# Side-chain preferences at an antibody interface with a DUF4283 protein

The starting design is an antibody Fv modelled against a largely helical surface of a DUF4283 domain-containing protein from Planctomycetaceae. All structures and binding outcomes here are computed, and none comes from measurement.

Target: MSSELLDPVEVASIYEEAPLEAERHKWIESQKNGCDLGKLAISDWYANHWYYFCIGKKMEHLLGNRCWQEFSDTRFGFLKSLQLEHDLLADRILDRIFWLRMENLDIIIWAREWNLPLDRVLEILELIDINSARLEPVLS

Starting design: VH: QVQLVQSGAEVKKPGASVKVSCKAFGYTFTSYFIHWVRQAPGQGLEWVGWIDTENGRTNYAQKFQGRVTMTRDTSISTAYMELSRLRSDDTAVYYCARSARSGASSNIWGQGTMVTVSS VL: DIQMTQSPSSVSASVGDRVTIACRASESVYNFLNWYQQRPGKAPQLLIYAASKLASGVPSRFSGSGSGTDFTLTINSLQPEDFATYYCQQGLGLSWTFGGGTKLEIK

The predicted pose of the binder on its target:
């Protein structure tokens, strides 16, 4: 047996975890308002937070932090394997997506304003493929 | 439901201005860009520009620089496109379309507003 | 400015046929290339985004391929509802450009 045999990767599911996160949102918002907000708080979470939840989980998958079955078409951790530590531009783009909720147009505008190498920015955005995180919020 | 609803048809004389509205329903207005695209009768689609609804920043196709102004009112989730110094070749259906901030495409379009410019 | 050249400008075809529509960009648009269907009197509807990905609710008989400068929309087993005009669109950078359109007609 090779000493390089990897442990099995635990695979999470967005569709299994999102309802739990929506319920947590409902509980928190109901506490703030002093009453049970019910389905309105759940609807609010899907209207305002679903896409950013999915984007965040795609970033976890790309960076090798947590594997998500909804992104199985993309190899788990492939951006980490490209040695992102040596590409400051890629690090800045990922920070903006994760922390600032930026997407492609925001990043392209930023790149133009700062005279960044647009060809490299576009390559990185293509590799990230943020639009693949726009899952349907309701299972079909 | 997610939708964009535009103002009604307009008939204008050359030299006038027109302002078309696009009201958003069913989503967080400031999280998406609004694009404007026009289509002259029997012709293809022509991009006019976009507005970032969060901060009001705009970008216009060069053909429309100096004649188009895009604005929004976030309190009523409405984007506007104003086209000035109208001429007969501005006769077209004007569409608004929502794009994600990822920015490349749109799956949500308004119904279109016919603007007719005739003397 | 990125120019988008679409061919052919029209196609006559029968139900059940396979139709291929081409789109060429004047410079690389990577995979930021989309396809729309427009029925007469209606707004465009997104079919394909990111060159090859089906938009929500689009039948699997539609497919897109290509990257860089050369792109293809393919419709397998044409249905009566597919007779419409098709546009490619680049969404690279800060602006959009549409191809000239391809009108798909019965016969």

Binder residues are marked HC (heavy chain) or LC (light chain) and numbered sequentially along each chain. CDR-H3 lies against target E103 to D106, N131 and R134. Nearby, HC F33 and W50 cover target L105 and I109, and HC R57 forms a salt bridge with target E113. CDR-L1 rests on the target between L122 and E126, while CDR-L3 reaches target I108, I109, R112 and L122. Each variant is made from the running best, initially this design.

## The CDR-H3 contact and the CDR-L1 flank

HC R101L replaces a CDR-H3 arginine that lies against target E103 and D106, forms a salt bridge with D106, and shares main-chain hydrogen bonds with N104 and L105. The binder bearing it is predicted to stick far worse than the running best. No reliable pose emerges, plausibly because leucine cannot offer these acidic residues a positive charge.

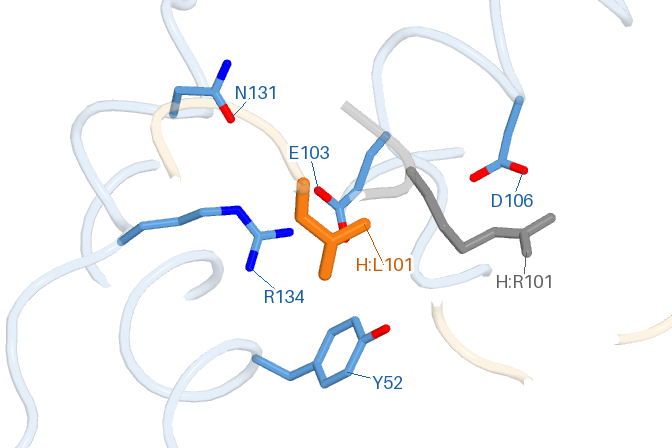
HC R101L laid onto the earlier pose near target Y52, E103, D106, N131 and R134, with the old side chain gray, the new one orange and target residues blue. Dashes in these pictures mark polar contacts in a single prediction; the text goes by what most predictions agree on, which may be fewer bonds.

LC F32L changes a CDR-L1 ring that rests on target L125 and E126. In the prediction, this variant performs worse than the running best, and its placement is uncertain. Since leucine is also hydrophobic, the size or flat shape of the ring probably matters.

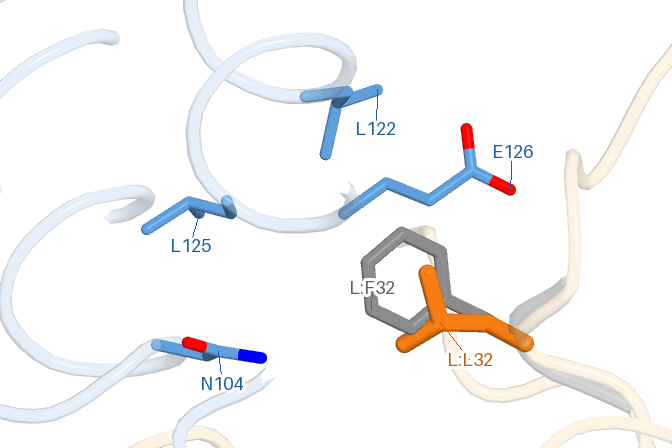
LC F32L superposed on the earlier pose, with target N104, L122, L125 and E126.

HC S99Q lengthens a CDR-H3 residue that only grazes target L105. Relative to the running best, predicted binding improves greatly, and the mutation is carried forward. The glutamine packs against L105, suggesting that it fills space serine cannot reach. Elsewhere, HC S102 gains a backbone hydrogen bond to target N131 while losing one to E103 and its packing against N104, and HC R57 stops packing against target I109.

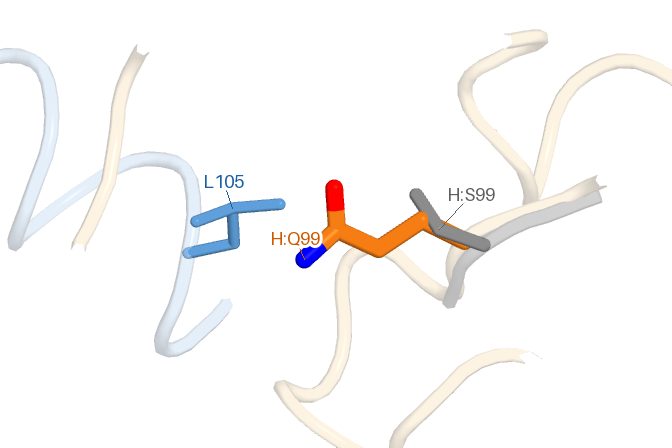
HC S99Q beside target L105, with the old binder laid onto the new pose.

HC R101N, made in this new background, puts a short amide in place of the arginine, which still contacts target E103 and L105 and pairs with D106. By the model's reckoning, the variant is a far weaker binder than the running best. It finds no dependable pose, so polarity alone appears not to replace arginine's charge and reach.

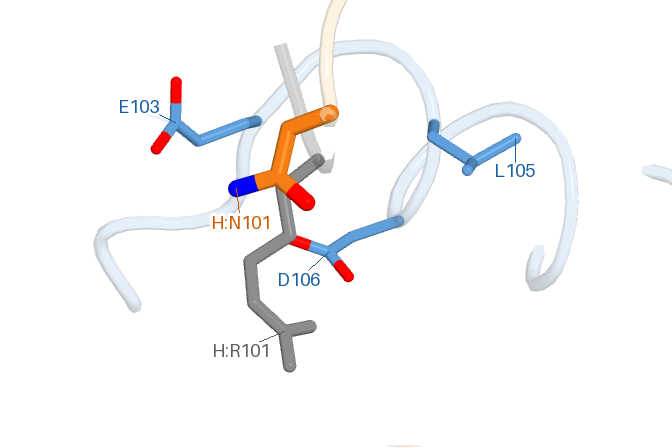
HC R101N overlaid on the earlier pose, with target E103, L105 and D106.

HC R101Y exchanges the same arginine, the partner of target D106, for a large aromatic residue. Applied to the running best, it strongly disfavors modelled binding, and the complex is left poorly defined. Leucine, asparagine and tyrosine are all neutral, which points to the lost salt bridge as a likely common cause.

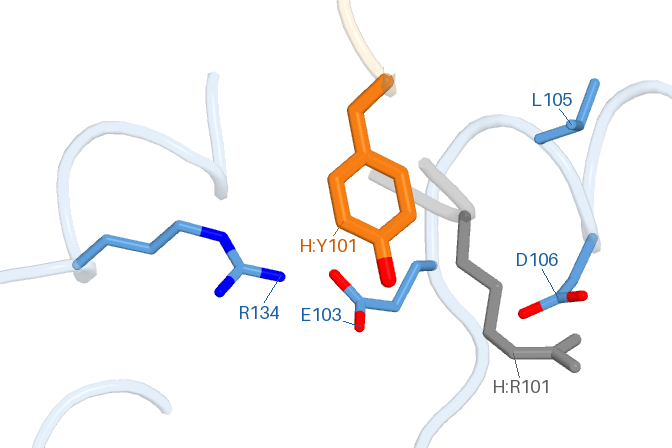
HC R101Y laid onto the earlier pose, with target E103, L105, D106 and R134.

## Around target L105

LC G93D adds an acidic side chain in CDR-L3, where glycine just brushes target L105. The mutation seems to diminish predicted affinity sharply compared with the running best. The model cannot place this binder with confidence. Aspartate may push a charge against a hydrophobic surface, or disturb a backbone shape that needs glycine.

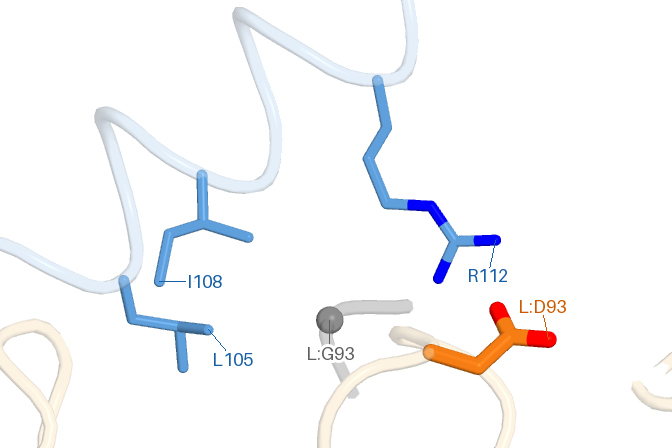
LC G93D superposed on the earlier pose, with target L105, I108 and R112.

HC G103L enlarges a CDR-H3 glycine that has no consistent contact with the target. The resulting binder is expected to stick far worse than the running best, and it has no reliable pose. Lost contacts at this position cannot explain the result, although the loop may depend on glycine's small size or flexibility.

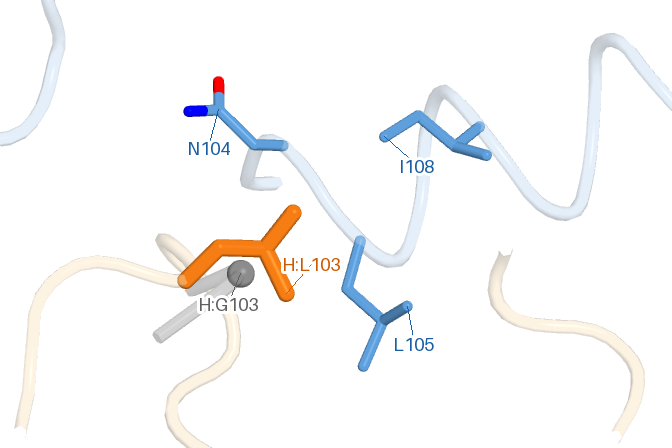
HC G103L with target N104, L105 and I108.

HC F33T replaces a CDR-H1 ring that now covers both target L105 and I109. Against the target, the variant is computed to perform far worse than the running best. Its position is unresolved, and threonine is probably too small and polar to span these two helical side chains.

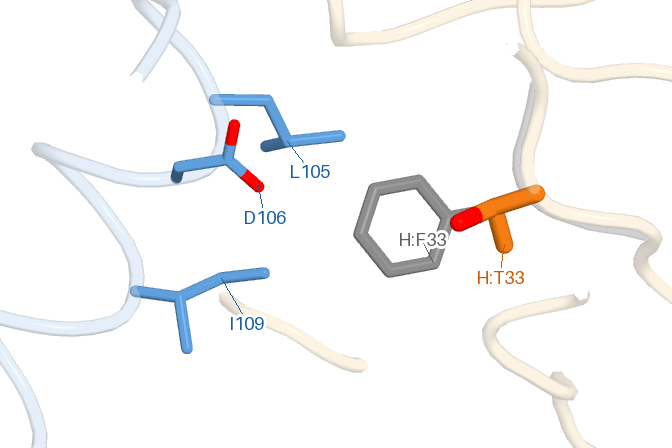
HC F33T overlaid on the earlier pose, with target L105, D106 and I109.

## CDR-H3 near target N131

HC A104T alters a CDR-H3 alanine that makes no lasting contact with the target. Predicted binding improves relative to the running best, and the mutation is kept alongside HC S99Q. Threonine lightly touches target N131, while HC S102 loses a backbone hydrogen bond to target N104. These changes do not readily explain the gain, which may arise from the conformation of the loop.

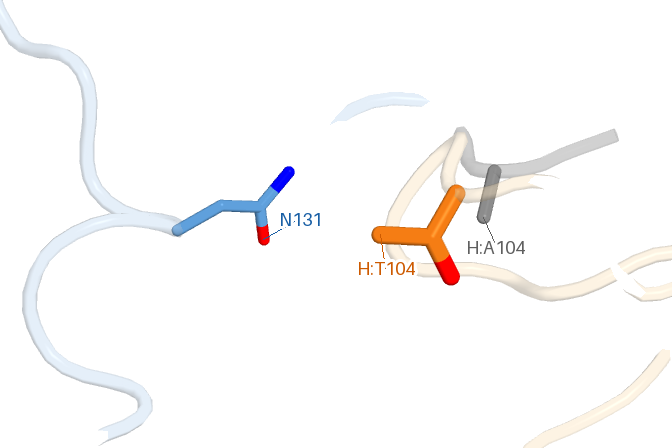
HC A104T beside target N131.

HC S102L replaces a serine joined to target N131 by a backbone hydrogen bond. The model rates this variant a far weaker binder than the running best and gives it no trustworthy pose. A backbone bond could in principle survive the exchange, so the difficulty may be fitting a bulky hydrophobic group into polar surroundings.

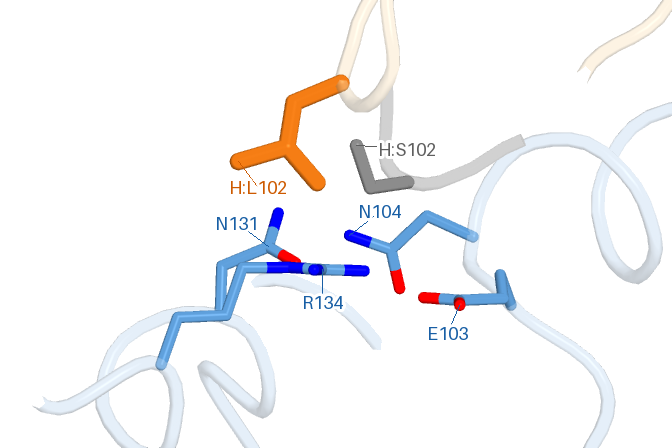
HC S102L laid onto the earlier pose, with target E103, N104, N131 and R134.

## CDR-L3 and target R112

LC L94N substitutes an amide for a leucine that, in the running best, lies against target R112 and E113. The mutation is predicted to disfavor binding strongly. The pose shifts, asparagine only skims target I109 and R112, and LC L92 loses its packing against R112. Although R112 and E113 are charged, their hydrocarbon stems probably suit a nonpolar neighbor.

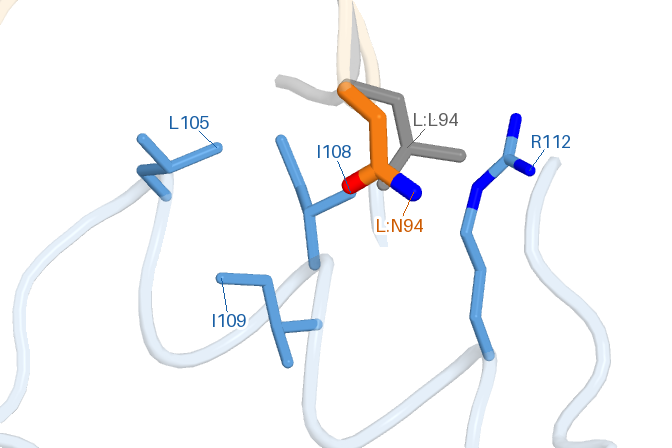
LC L94N with target L105, I108, I109 and R112, the old binder laid onto the new pose.

LC L92M changes a leucine that packs against target R112 and L118 and makes a backbone hydrogen bond to R112. It appears to lower computed affinity relative to the running best. Methionine retains only a glancing contact with L118, and LC L94 trades target E113 for I109. Hydrophobic character is preserved, so leucine's branched shape is probably the better fit.

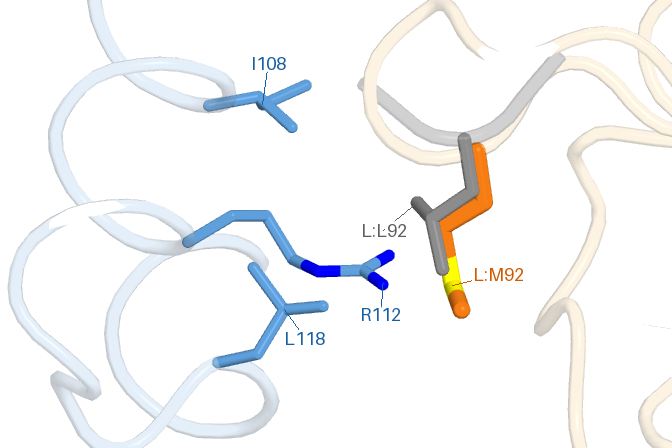
LC L92M with target I108, R112 and L118.

## Positions in CDR-H2 and CDR-H3

HC E54L removes a negative charge from CDR-H2, at a residue with no persistent target contact. The binder bearing it is predicted to stick about as well as the running best, and the mutation is not retained. Leucine likewise makes no steady contact, consistent with a position outside the binding surface.

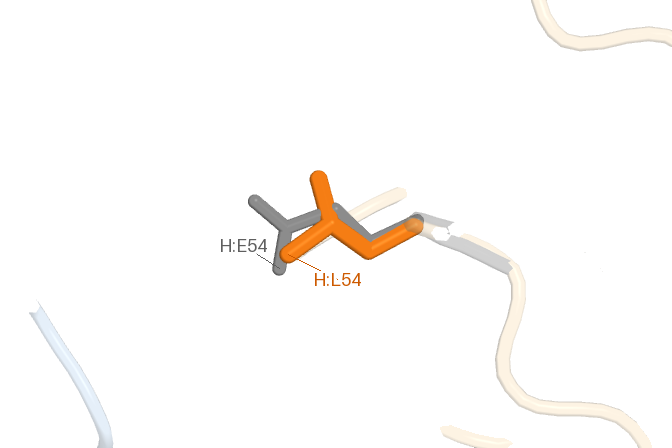
HC E54L, with no target residue close enough to be drawn.

HC A100M lengthens a CDR-H3 alanine that is in marginal contact with target L105. In the model, the variant performs far worse than the running best and cannot be placed reliably. So slight a contact hardly accounts for this, but methionine may crowd the loop between HC Q99 and R101.

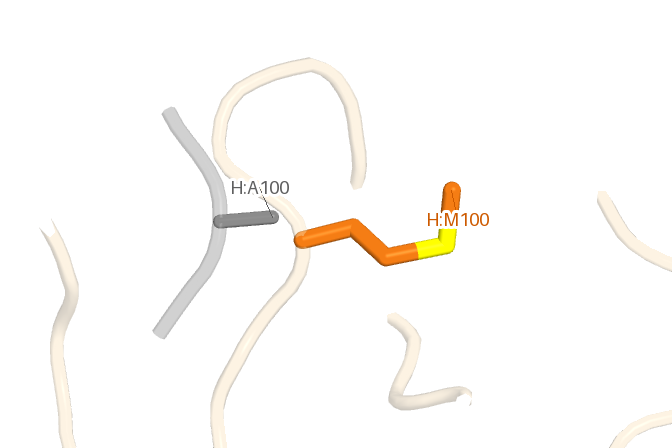
HC A100M, with no target residue within drawing distance.

## The interface as a whole

The best design overall carries HC S99Q and HC A104T. It is predicted to bind far better than the starting design, with moderate confidence in the modelled interface.

Final design: VH: QVQLVQSGAEVKKPGASVKVSCKAFGYTFTSYFIHWVRQAPGQGLEWVGWIDTENGRTNYAQKFQGRVTMTRDTSISTAYMELSRLRSDDTAVYYCARQARSGTSSNIWGQGTMVTVSS VL: DIQMTQSPSSVSASVGDRVTIACRASESVYNFLNWYQQRPGKAPQLLIYAASKLASGVPSRFSGSGSGTDFTLTINSLQPEDFATYYCQQGLGLSWTFGGGTKLEIK

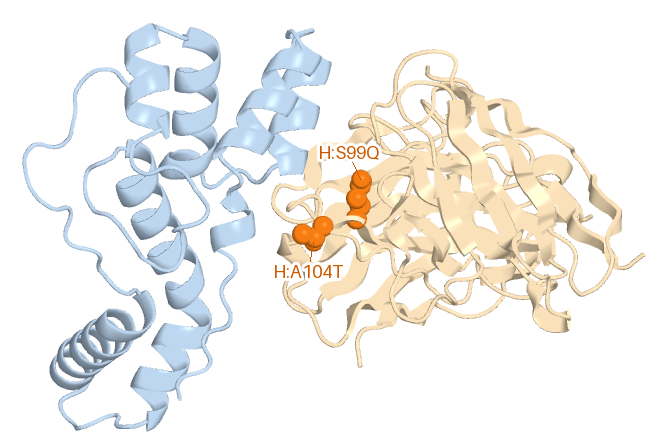
The final complex, with the target pale blue, the binder pale orange and the side chains introduced by HC S99Q and HC A104T as orange spheres.

The predictions favor a binder that covers the hydrophobic target residues L105 and I109 while bringing a positive charge to the neighboring E103 and D106. An aromatic ring at HC 33 and the reach of glutamine at HC 99 supply that cover, and arginine at HC 101 supplies the charge. On the light chain, leucine is preferred at LC 92 and 94, against target R112, E113 and L118. Phenylalanine is preferred to leucine at LC 32, which in the final model meets target I108 and L122. HC W50, HC R57 and LC Y30 also make contacts, and HC D52 sits near the like charge of target D106, but no variant tests their contributions.

Within CDR-H3, the predictions favor threonine over alanine at HC 104, along with the small residues HC A100, S102 and G103. They argue against bulky hydrophobic side chains at those three positions, aspartate in place of LC G93, smaller polar residues at HC 33 or LC 94, and neutral replacements for HC R101.